# Mutating a nanobody against a Luteimonas DMP19 family protein

The target was a DMP19 family protein from Luteimonas: MDRQSSDFDFVESLYLRGLAGRADKDLSSLPAPVRAVVTAWWAKGVIDNGGFSYLYGFPVEIDDIESAFREVGADSAANACVNYKLIVSSGRLLGSTSTGVSFKNDDLKGARLEILEECDQTIWGDENFDSLVADYIRSHWDDFSAFG

The starting binder was a nanobody, numbered sequentially along its chain: EVQLVESGGGLVQAGDSLRLSCTASGRPFGGRMKAWFRQAPGKEREFVSVIDPVPDRTDYADSVRGRFSISADSAKNTVYLQMNSLKPEDTAVYYCAVIKKGSGIIGITPDNVEHWGQGTQVTVSS

All structures and effects on binding described here were computed, not measured.

## 1. D52Q and P55V

Both mutations fell in the binder's CDR2, where D52 hydrogen-bonded to target N49 and Y54, and P55 rested against target Y54 and F58. Applied to the starting design, the pair was predicted to disfavor binding. The variant could not be placed reliably on the target. Glutamine, longer than aspartate and uncharged, may have disturbed the hydrogen bonds, but this comparison could not separate the mutations.

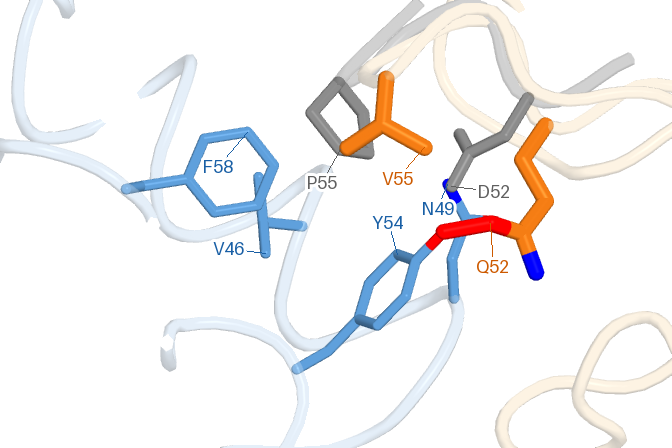
D52Q and P55V near target V46, N49, Y54 and F58, with old side chains gray, new ones orange and target residues blue. These views use one predicted model apiece and draw its polar contacts as dashes; the discussion ignores those that don't recur across predictions.

## 2. K101P

In CDR3, K101 lay against target D48 and W124 and hydrogen-bonded to the W124 backbone, close to the like charge of target K44. In sum, K101P was a large predicted setback, leaving no dependable model of the complex. Proline lacks lysine's reach and restricts the backbone, so it may have both given up packing and distorted the loop.

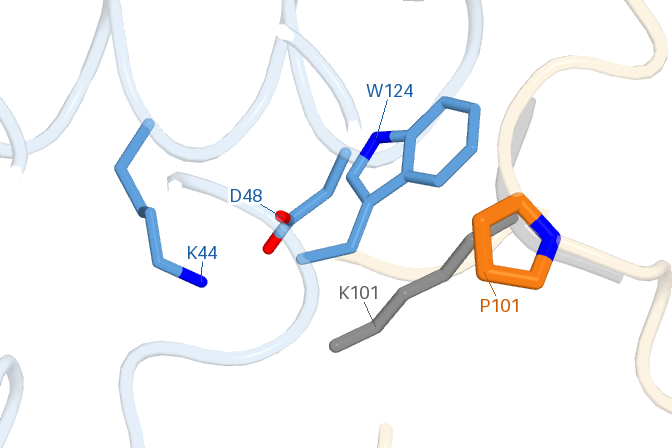
K101P beside target K44, D48 and W124.

## 3. P28S and G30S

In CDR1, P28 sat against target F8 and D9, while G30 only grazed target F8 and E12. The double mutation was classed as strongly affinity-enhancing in the prediction and became the baseline, the design on which later variants were built.

S28 kept the contact with F8, while S30 settled against F8 and E12 and hydrogen-bonded to E12. A small hydroxyl donor suits an exposed carboxylate and plausibly helped, although neither serine was tested alone.

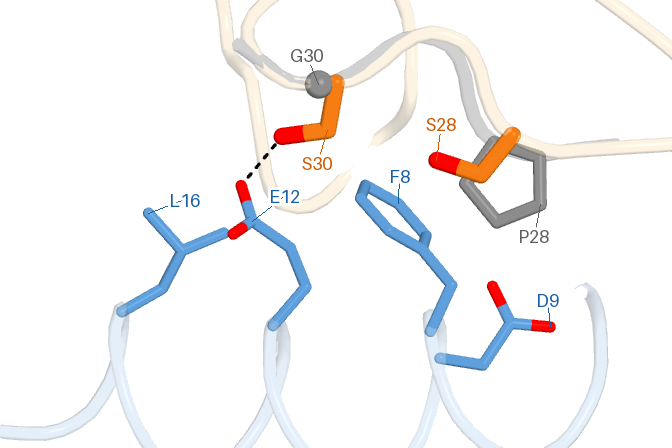
P28S and G30S near target F8, D9, E12 and L16.

## 4. D52G

This mutation removed the binder side chain that hydrogen-bonded to target N49 and Y54. Following D52G, the binder was expected to hold the target far less tightly, and its position became uncertain. As a lone change, it suggested that the carboxylate was an anchor, accepting hydrogen bonds from the asparagine amide and tyrosine hydroxyl.

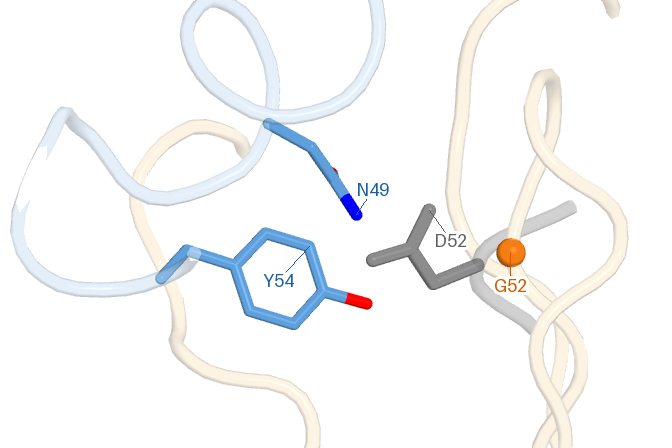
D52G beside target N49 and Y54.

## 5. S30T and S103N

Binder S30 touched target F8 and hydrogen-bonded to E12, while S103 in CDR3 bonded backbone to backbone with target N49. The binder carrying S30T and S103N fell far short of the baseline in predicted binding.

N103 preserved the backbone bond, but T30 lost the hydrogen bond and only brushed target E12 and L16. Threonine's extra methyl group may have displaced its hydroxyl. That made position 30 the likelier cause, without clearing N103.

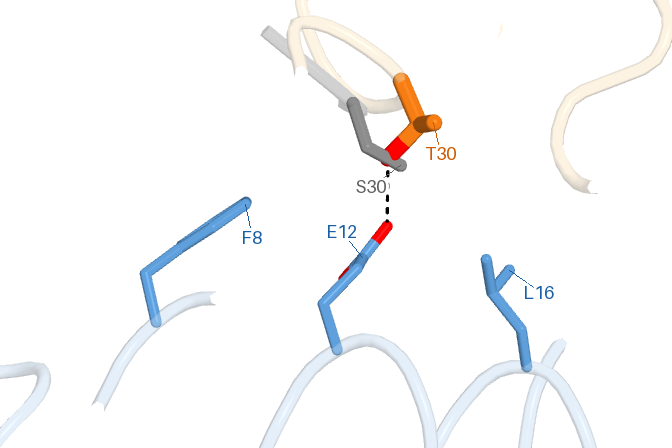
S30T near target F8, E12 and L16.

## 6. P55R

Binder P55 rested against the aromatic target residues Y54 and F58. Once P55R was introduced, the binder was predicted to bind more tightly, and this variant became the baseline.

R55 kept both contacts, reached target V46 and hydrogen-bonded to the target's Y54 backbone. Arginine's hydrocarbon stem can lie along aromatic rings, but the gain may have owed as much to releasing proline's constraint on the loop as to the added contacts.

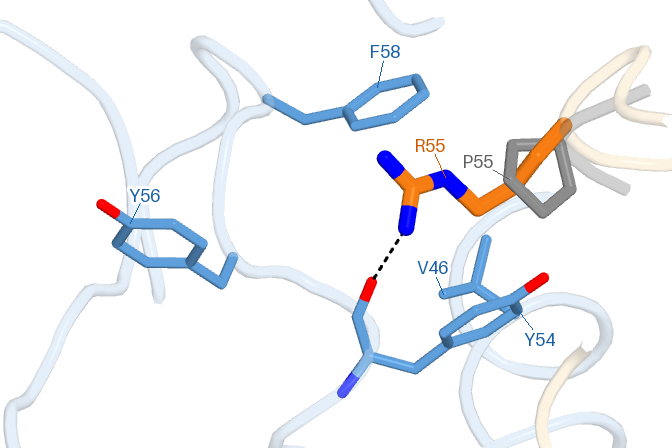
P55R among target V46, Y54, Y56 and F58.

## 7. D52L and R55H

Binder D52 hydrogen-bonded to target N49 and Y54, while R55 lay across target V46, Y54 and F58. Applied to the baseline, D52L and R55H were computed to disfavor binding strongly, and no trustworthy complex emerged. Leucine resembles aspartate in shape, but its side chain cannot hydrogen-bond. That loss could have been enough, so little was learned about histidine.

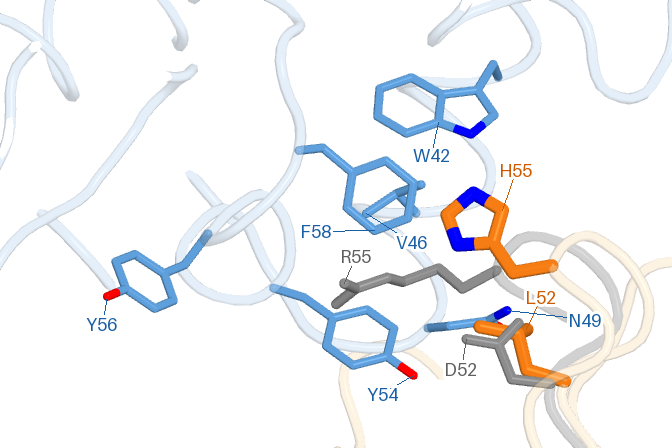
D52L and R55H, laid onto the earlier design's pose, with target W42, V46, N49, Y54, Y56 and F58.

## 8. G102R

G102, in the binder's CDR3, formed backbone-to-backbone hydrogen bonds with target D48 and N49. G102R amounted to a major predicted setback, with the binding arrangement left unresolved. Although a positive charge might seem to suit D48, such close backbone pairing probably left little room for a side chain.

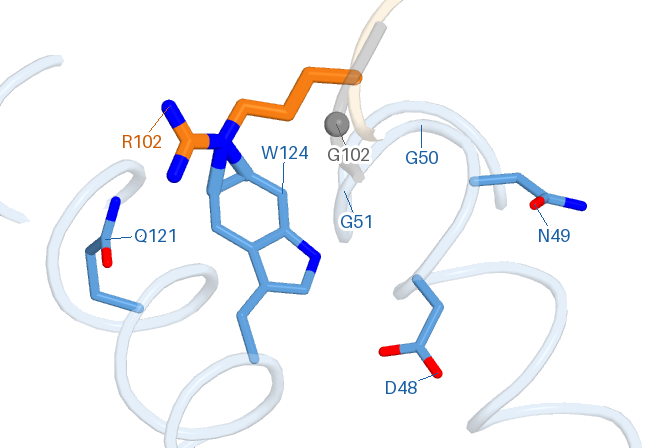
G102R near target D48, N49, G50, G51, Q121 and W124.

## 9. S28F and R32T

In CDR1, S28 touched target F8, and R32 made only glancing contact with target N49. The pair was judged sharply affinity-reducing by the prediction, which gave no secure placement. Phenylalanine may have crowded F8, or threonine may have reshaped the loop, but the contacts did not settle the cause.

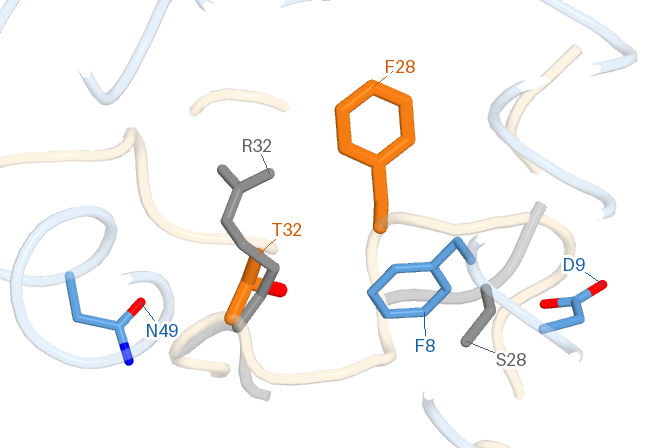
S28F and R32T, laid onto the earlier design's pose, with target F8, D9 and N49.

## 10. D52R

This mutation reversed the charge of the binder residue bonded to target N49 and Y54. Following D52R, predicted binding was much weaker, and the complex was poorly defined. Arginine is a long hydrogen-bond donor, probably a poor substitute for a short acceptor.

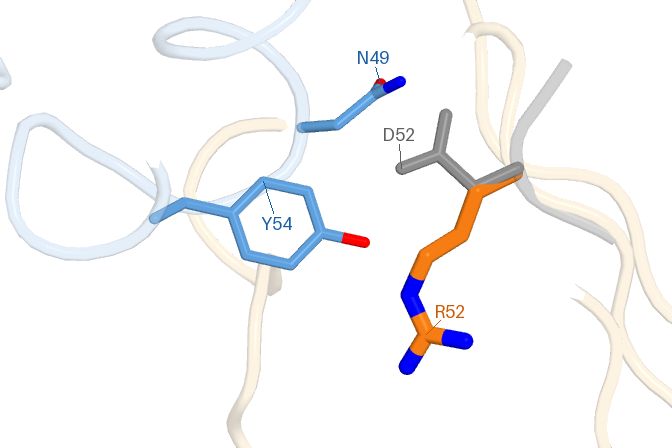
D52R, laid onto the earlier design's pose, with target N49 and Y54.

## 11. G102F

Here an aromatic ring was added to the binder glycine paired with the backbone of target D48 and N49. The G102F binder was predicted to underperform the baseline by a wide margin and could not be positioned with confidence. A similar result with a nonpolar side chain pointed to limited space or backbone geometry more than charge.

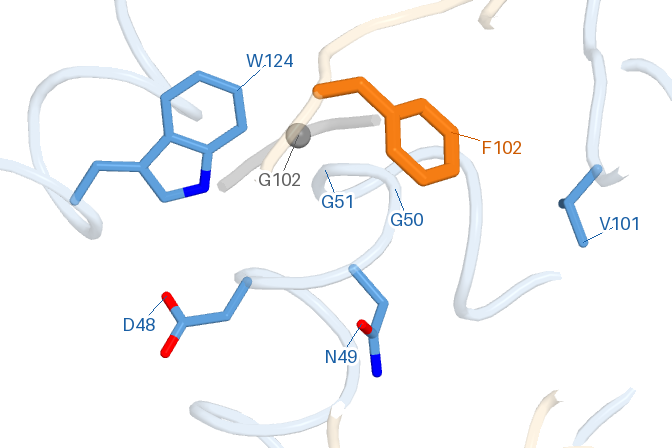
G102F near target D48, N49, G50, G51, V101 and W124.

## 12. G102N

The same binder glycine, bonded to target D48 and N49, was replaced with the smaller, polar asparagine. With G102N in place, the binder was expected to bind far more loosely, again without a reliable structure. Asparagine can often adopt backbone angles typical of glycine, so the result suggested a need for glycine itself, perhaps for its lack of bulk.

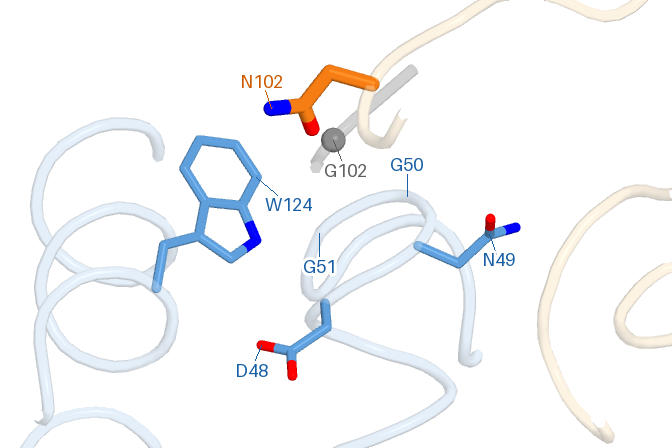
G102N near target D48, N49, G50, G51 and W124.

## 13. K101M

In the baseline, binder K101 lay along target D48 and W124, forming a salt bridge with D48 and a hydrogen bond to the W124 backbone, near target K44. Applied to this design, K101M was predicted to be roughly binding-neutral, and lysine was retained.

M101 kept the packing but lost the polar bonds, along with the repulsion from K44. These effects may have cancelled. Considered alongside K101P, the result suggested that a long, flexible side chain mattered more than its charge.

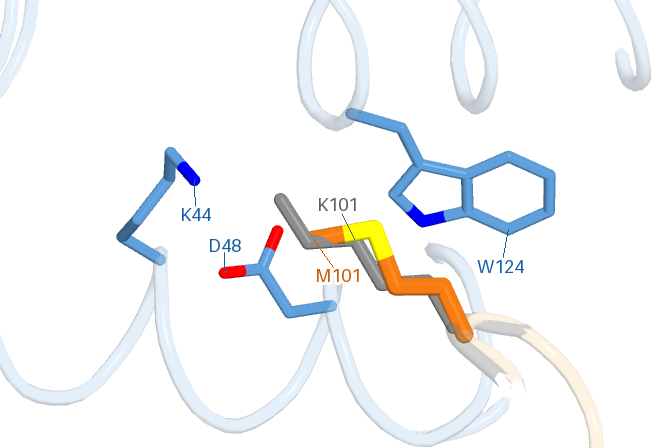
K101M beside target K44, D48 and W124.

## 14. D52Q and G104L

Binder D52 hydrogen-bonded to target N49 and Y54, and G104 in CDR3 paired with the N49 backbone. Together, D52Q and G104L were a severe computed setback, yielding no credible complex. Both altered residues that held N49, so either could have been responsible, and the tolerance of position 104 remained unknown.

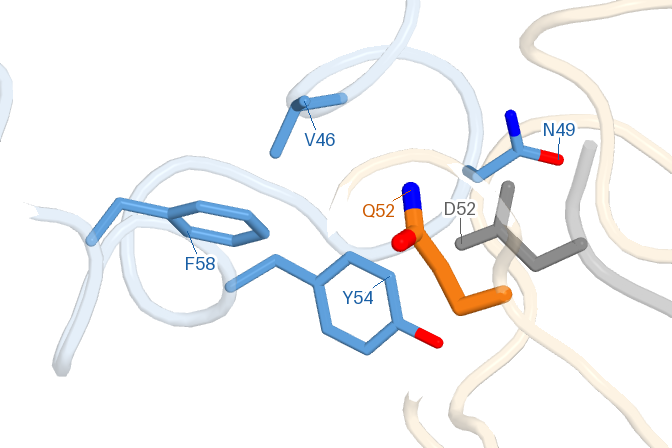
D52Q near target V46, N49, Y54 and F58.

## 15. R55V

Binder R55 touched target V46, Y54 and F58 and hydrogen-bonded to the Y54 backbone. R55V was classed as affinity-enhancing in the prediction and became the baseline.

V55 retained only the contacts with Y54 and F58. Elsewhere in the binder, M33 gained a backbone hydrogen bond to target N49, and R57 came to rest against target F58. A compact hydrophobic residue free of proline's constraint may have let the loops seat better, so arginine's extra contacts were evidently dispensable. The result also implicated D52Q in the first variant's loss, although the backgrounds differed.

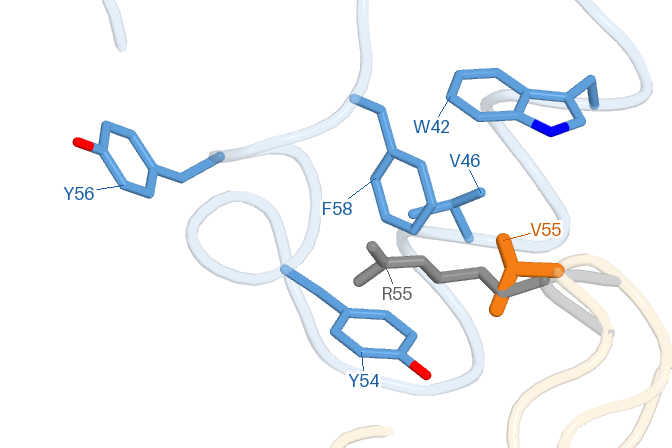
R55V among target W42, V46, Y54, Y56 and F58.

## 16. R32K and D52A

Binder R32 lay at the edge of contact with target N49, while D52 hydrogen-bonded to target N49 and Y54. Following R32K and D52A, the binder was predicted to bind far less tightly, and its placement was unreliable. Loss of the carboxylate was the likelier cause, since R32K was conservative, but the two were not separated.

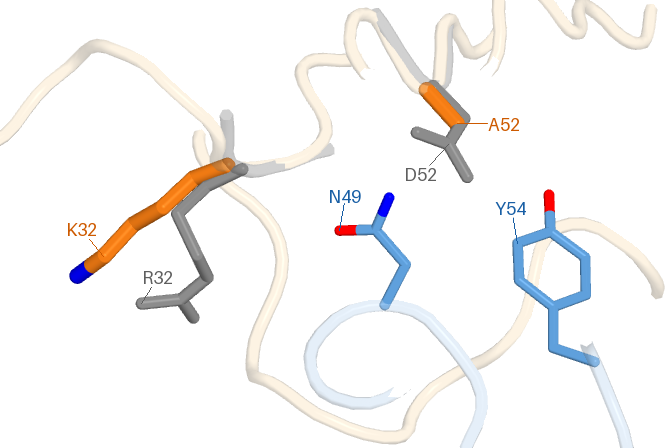
D52A and R32K with target N49 and Y54.

## The final design and what the target favored

The best design carried P28S, G30S and P55V, the last reached by way of arginine. Its interface was modelled with confidence, and its predicted binding far exceeded that of the starting design.

Final sequence: EVQLVESGGGLVQAGDSLRLSCTASGRSFSGRMKAWFRQAPGKEREFVSVIDPVVDRTDYADSVRGRFSISADSAKNTVYLQMNSLKPEDTAVYYCAVIKKGSGIIGITPDNVEHWGQGTQVTVSS

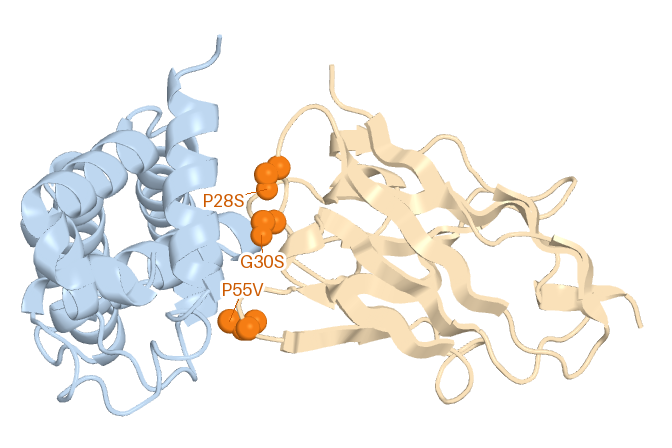
The whole final complex, with the target pale blue, the binder pale orange and side chains that differ from the start as orange spheres.

The predictions favored an interface centered on target N49, held by the binder's D52 side chain and the backbones of G31, M33, G102, S103 and G104. Position 52 called for aspartate and position 102 for glycine: every variant that replaced either lost ground, whether the substitute was polar, charged or hydrophobic.

Around this center, the predictions favored serines at binder positions 28 and 30 against target F8 and E12, and a compact hydrophobic residue at position 55 against target Y54 and F58. Position 101 accepted a long, flexible side chain, charged or not, along target D48 and W124. Binder V54, R57 and S74 also touched the target but were never varied.

The clearest things to avoid were losing the carboxylate at 52, adding a side chain at 102 and placing proline at 101. Larger residues at 28, 30, 103 and 104 and replacements at 32 were also suspect, although they were tested only in pairs.